# Side-chain preferences of a minibinder against dihydrofolate reductase

The target was dihydrofolate reductase from Actinomycetes: MRRVINSTYISLDGVVHEPQNWTFGYRSEDAAQHAQDLLFGADAIIMGRRTYEVFADSWPKMSDETGMADRMNTLPKYVASDTLTDPSWNNTTVSKVGDFPGMLRGLKEQPGQDIVQYGFGPLTGVLLREGLLDEMQLWLHPLFCGSPAPSDLIAHHAPEAKFHLADVRRYDSGVIILHYQPI

The starting design was a helical minibinder of 71 residues: MEEFKKEIRKMMKEAGPELRKILKSLLNYVSKLSDEEFEELVEEYKRRGALVEGSIIKNIVADFAKFTGSG

Binder helix 4 reached the strands bearing target S7, Y9 and Y118, and also lay against target W59 and M62. Helix 2 met target F24 and D57, while helix 3 faced target R27 and E29. All structures and the direction of every change in binding were computed, and none was checked experimentally.

Each round modified the template, meaning the best design so far, and was judged against it. Residues belong to the binder unless marked as the target's.

## Helix 4 and the target F24 patch

In round 1, T68V was predicted to boost binding. Threonine had rested against target Q20; valine kept that contact and added target V54. Exchanging a hydroxyl for a methyl group probably suited this nonpolar neighbor at little cost in space. The variant became the template.

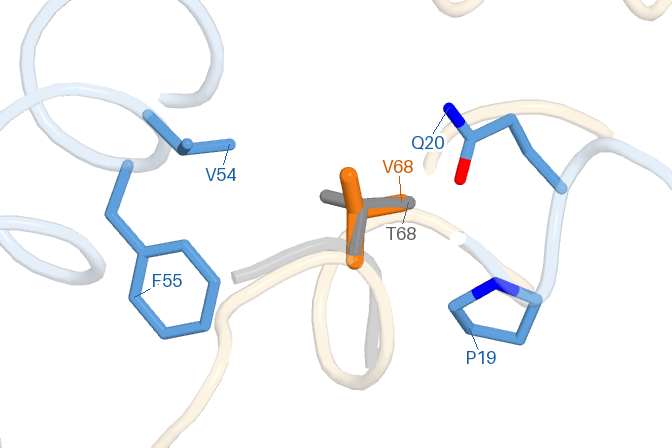
T68V near target Q20 and V54, with the old side chain gray, the new one orange and target residues blue. In every panel, a dashed line is a polar contact in that particular model; the discussion ignores those that don't recur across predictions.

Round 2 tested A62V, which was computed to be strongly unfavorable. Valine retained alanine's contacts with target W59 and D64 and reached target M62. However, F64 lost target Y9 and T23, and K66 lost target M72, suggesting that in this template the branched side chain disturbed the seating of helix 4.

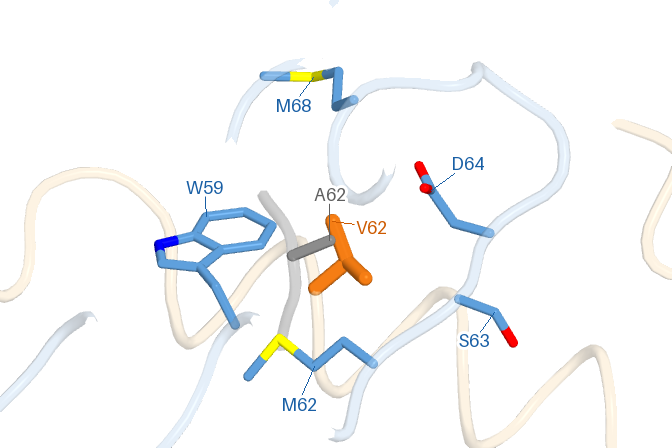
A62V beside target W59, M62 and D64.

K58M, in round 3, was predicted to diminish binding sharply. Lysine had only grazed target K61 and S63, whereas methionine settled against target S58 and M62. On helix 2, E18 and L19 lost their backbone hydrogen bonds to target D57, although G16 gained one. Binder E18 also approached target E18 and E53, so repulsion between acids may have contributed.

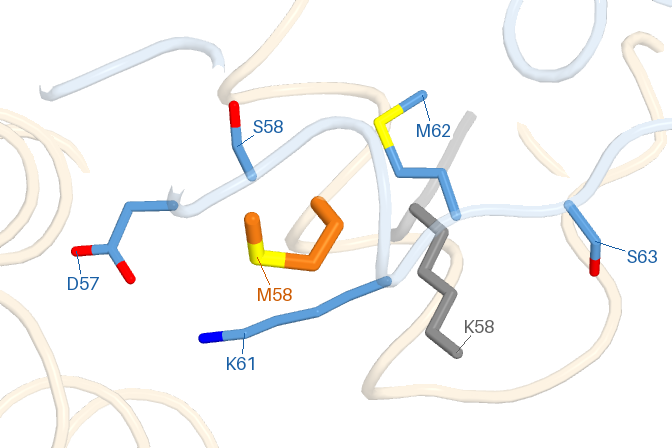
K58M with target S58, K61, M62 and S63.

Round 4 introduced L26F in helix 2 and was computed to be unfavorable. Both side chains lay against target F24, so the ring found no new partner. Contacts elsewhere lapsed, including that of K66 with target M72, perhaps because the extra bulk nudged the binder.

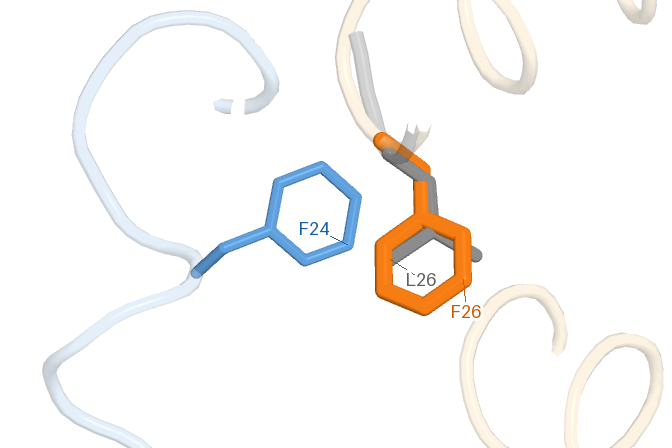
L26F against target F24.

## The target strands and the surface around target W59

Round 5 combined E18H, I60V, A62V and F67H, which together were predicted to boost binding. H18 kept glutamate's contacts with target V54 and D57 and added target E53, plausibly helped by the removal of a negative charge. Nearby, K21 formed a salt bridge with target E18. H67 stayed on the strands, giving up target W139 but hydrogen bonding to target S7, and V60 preserved the contact with target F24.

V62 now reached target M68 as well as target M62. Since A62V alone had been computed to be strongly unfavorable, its cost was apparently relieved or outweighed here. No single substitution could be credited, and all four entered the template.

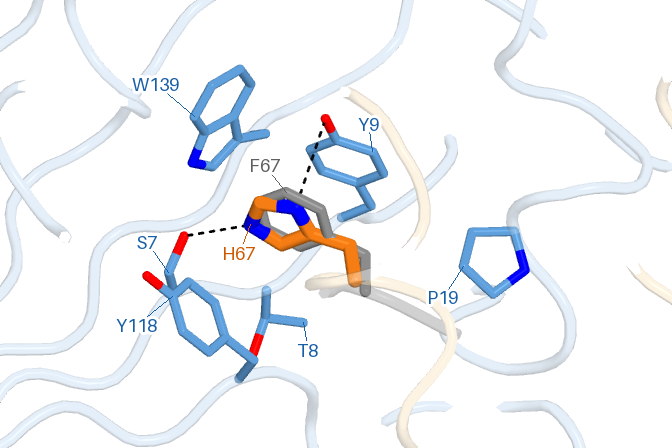
F67H among target S7, Y9, Y118 and W139.

In round 6, H18I, G49N, A50E and K66M were jointly predicted to diminish binding greatly. I18 lost target E53, and M66 exchanged target M72 for target M68 while giving up lysine's charge. In the loop before helix 4, N49 remained marginal to target E65, and E50 had no stable partner. The individual effects could not be separated.

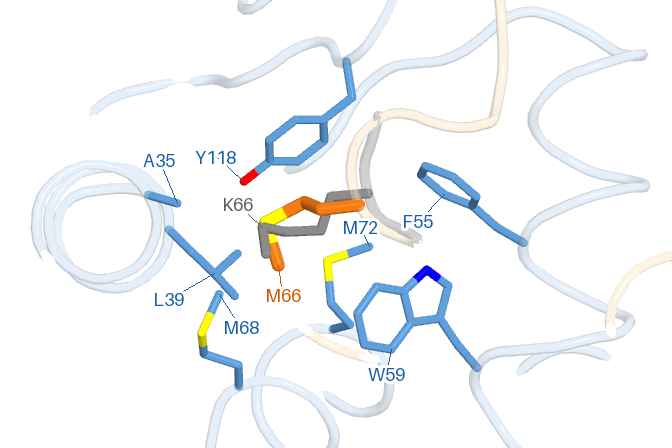
K66M near target W59, M68, M72 and Y118.

## The acidic margins and the target M62 loop

Round 7 made the helix 3 substitution R48V, computed to be highly unfavorable. Arginine had only skirted target A32, E65 and T66, and valine merely brushed target E65. Yet Y29 and L41 both lost hold of target R27, which instead engaged Y45 and D63. R48 may have supported the earlier arrangement indirectly, or complemented the nearby acids.

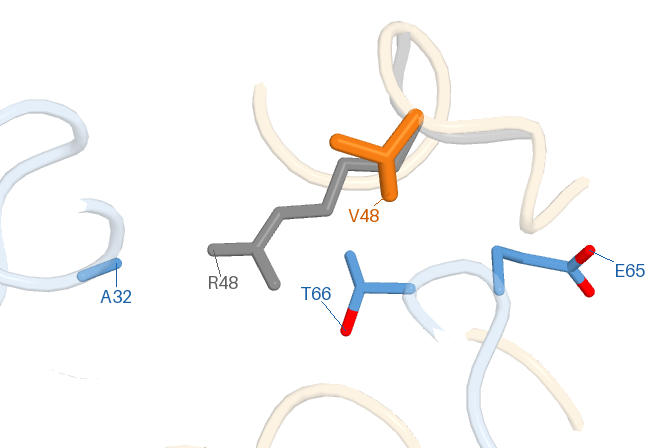
R48V near target A32, E65 and T66.

V62F followed in round 8 and was predicted to diminish binding markedly. The ring added target S63 and A69 but relinquished target M68, while A65 lost target W59 and K66 lost target M72. As in round 2, enlarging this position seemed to cost neighboring residues their packing.

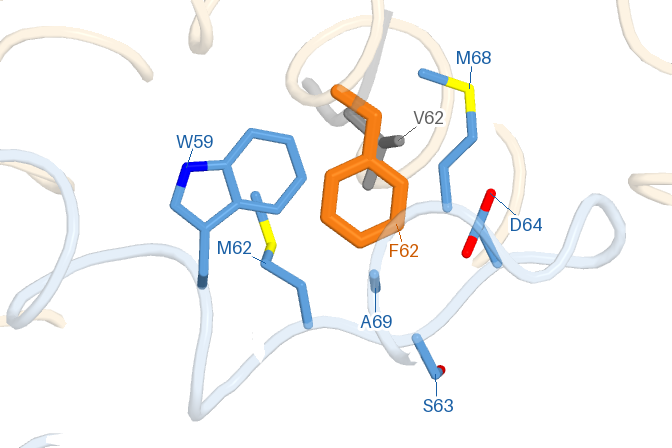
V62F among target W59, M62, M68 and A69.

For round 9, G16Y was computed to be unfavorable. Tyrosine leaned on target D57, which glycine had scarcely reached, but H18 lost target E53. Glycine's backbone freedom may have helped position the start of helix 2.

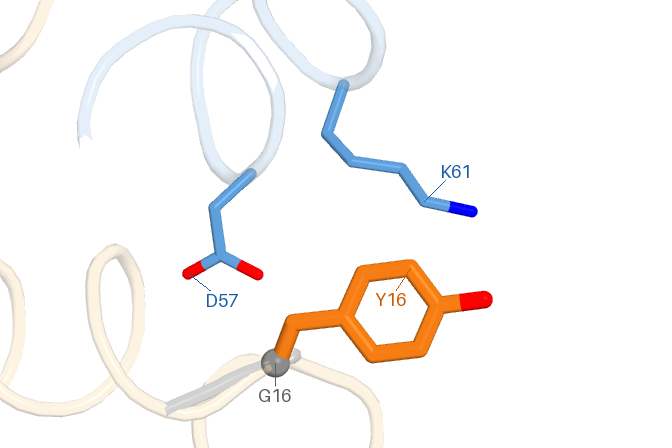
G16Y beside target D57 and K61.

Round 10 tried K58I, which was predicted to diminish binding. In this template lysine already contacted target M62, as did isoleucine, but L19 lost that same partner; S55 gained a hydrogen bond to target E65. Taken with K58M, this suggested that hydrophobic replacements here interfered with the contacts of helix 2.

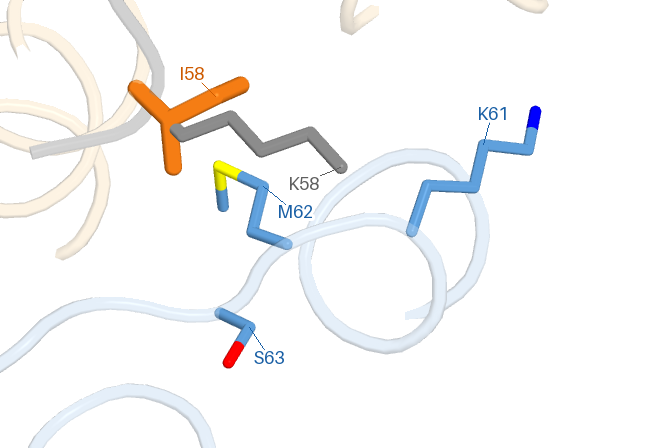
K58I next to target K61, M62 and S63.

## Helix 3 and the pocket near target Y118

The round 11 set of L41Y, Y45P, K66R and V68I was computed to be strongly unfavorable. Y41 hydrogen bonded to the backbone of target F24, R66 added target M68, and I68 added target P19. Against these gains, target R27 lost its packing with position 45, its hydrogen bond with Y29 and its salt bridge with E44. Proline may have distorted helix 3, although it was not tested alone.

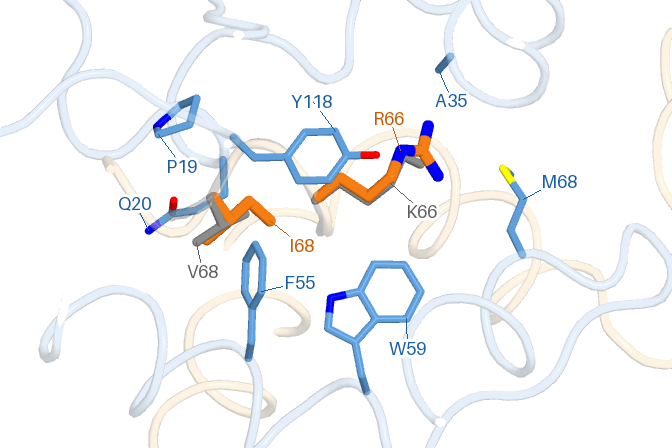
K66R and V68I with target P19, Q20, W59, M68 and Y118.

In round 12, K66Y was predicted to diminish binding. Tyrosine kept lysine's contacts with target W59, M72 and Y118 and added target L39 and M68, while V62 lost target M68. Broader packing apparently did not repay that loss, or the loss of lysine's flexibility and charge.

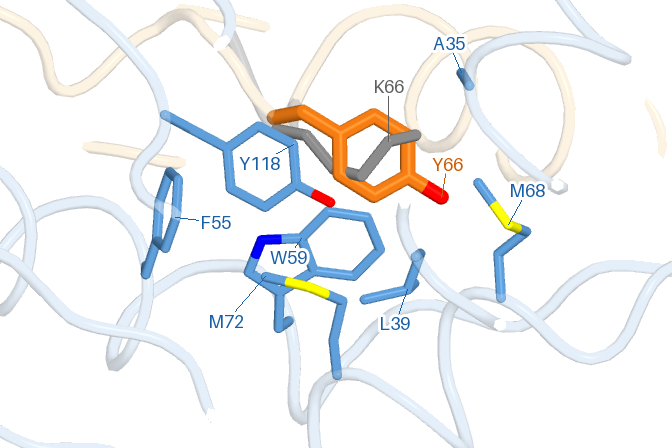
K66Y among target L39, W59, M68, M72 and Y118.

R48H, the substitution of round 13, was computed to be very unfavorable. Unlike the loosely placed arginine, histidine packed and hydrogen bonded with target E29. As with R48V, however, Y29 and L41 parted from target R27, strengthening the inference that arginine mattered indirectly.

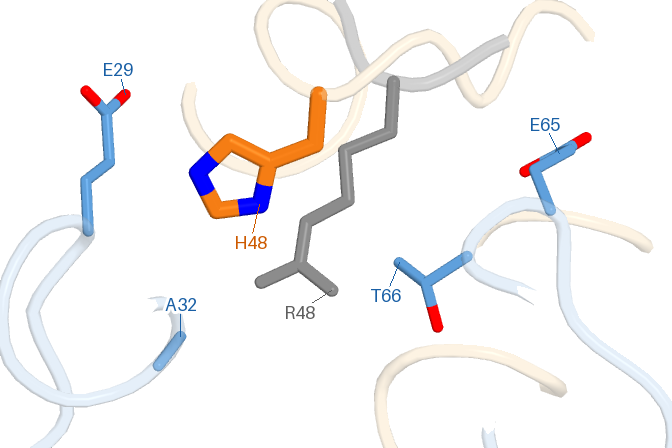
R48H near target E29, A32 and E65.

## Along helix 4 and at the binder loops

Round 14 introduced A65R, predicted to diminish binding severely. Alanine had sat against target W59, whereas arginine made only glancing contact with target F55. The salt bridge from K21 to target E18 and the contact of K66 with target M72 also disappeared. A long, charged side chain probably fitted poorly against this aromatic surface.

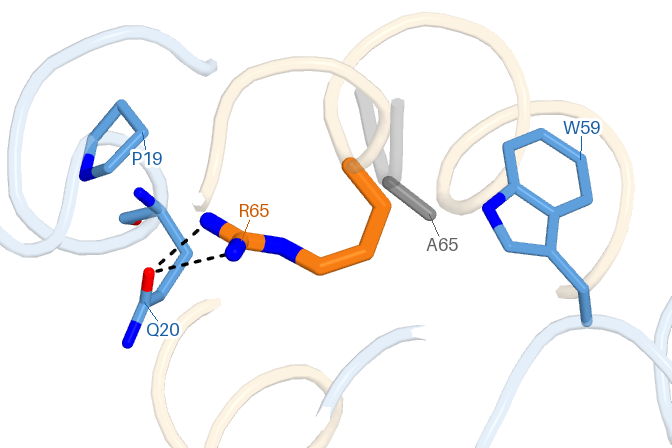
A65R with target P19, Q20 and W59.

Round 15 brought together G16K, A50S, H67F and S70W, and was computed to be highly unfavorable. K16 met target D57, while S50 found no lasting partner. F67 touched target Y9 and W139 but lacked histidine's hydrogen bond to target S7. W70 traded a backbone hydrogen bond with target T51 for packing against target E18, Q20 and V54. The whole binder shifted, obscuring each substitution's role.

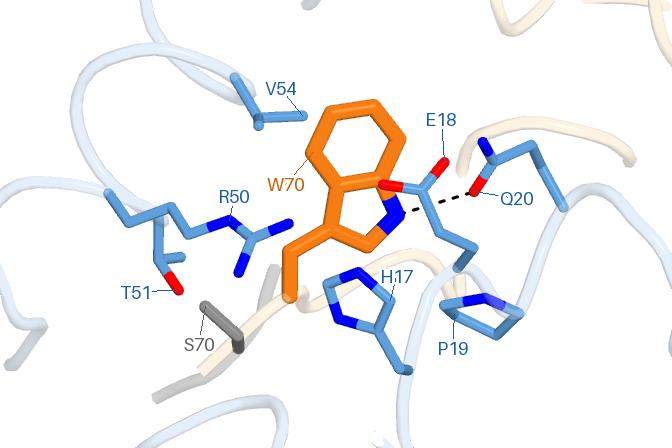
S70W near target E18, Q20, T51 and V54.

In round 16, G16Y, P17R, N59Y and A65I were predicted to diminish binding greatly. In the template, G16 and P17 had been peripheral, N59 had hydrogen bonded to the backbone of target E65, and A65 had met target W59. The variant could not be placed reliably on the target, so its contacts offered no explanation.

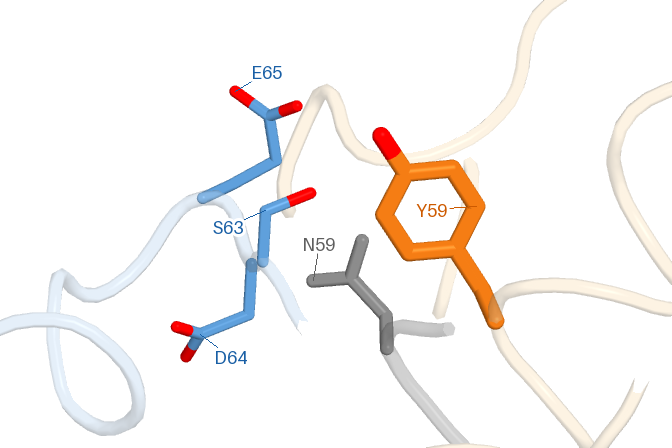
N59Y near target S63, D64 and E65, with the variant laid onto the template's pose.

## The interface as a whole

The best design came from round 5 and carried E18H, I60V, A62V, F67H and T68V. Its interface was modelled with confidence, and it was predicted to bind better than the starting design.

Its sequence was: MEEFKKEIRKMMKEAGPHLRKILKSLLNYVSKLSDEEFEELVEEYKRRGALVEGSIIKNVVVDFAKHVGSG

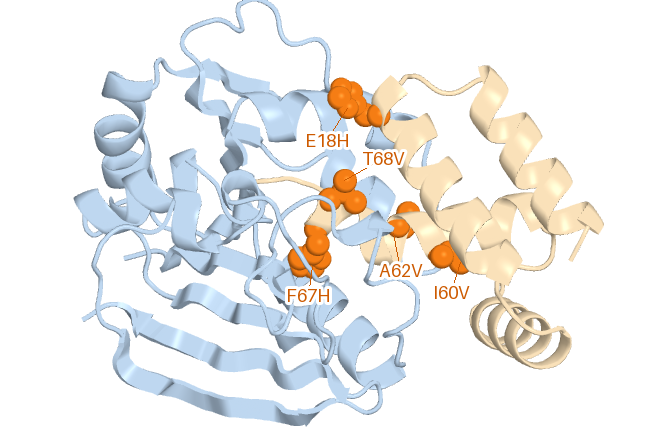
The final complex, with the target pale blue, the binder pale orange and side chains that differ from the start as orange spheres.

The predictions favored a closely seated helix 4, with a small alanine at 65 against target W59, lysine at 66 beside target M72 and Y118, and a compact, nonpolar valine at 68 near target V54. Histidines at 18 and 67, facing target acids and target S7 respectively, were favored as a set with valines at 60 and 62. The modelled interface also rested on hydrophobic L26 and F64 at target F24, backbone hydrogen bonds from helix 2 to target D57, and Y29, L41, E44 and Y45 around target R27.

The predictions disfavored aromatic rings at 16, 26, 62 and 66, arginine at 65, hydrophobic replacements for K58, and either replacement tried for R48. A new local contact was seldom favorable when established contacts elsewhere were lost with it.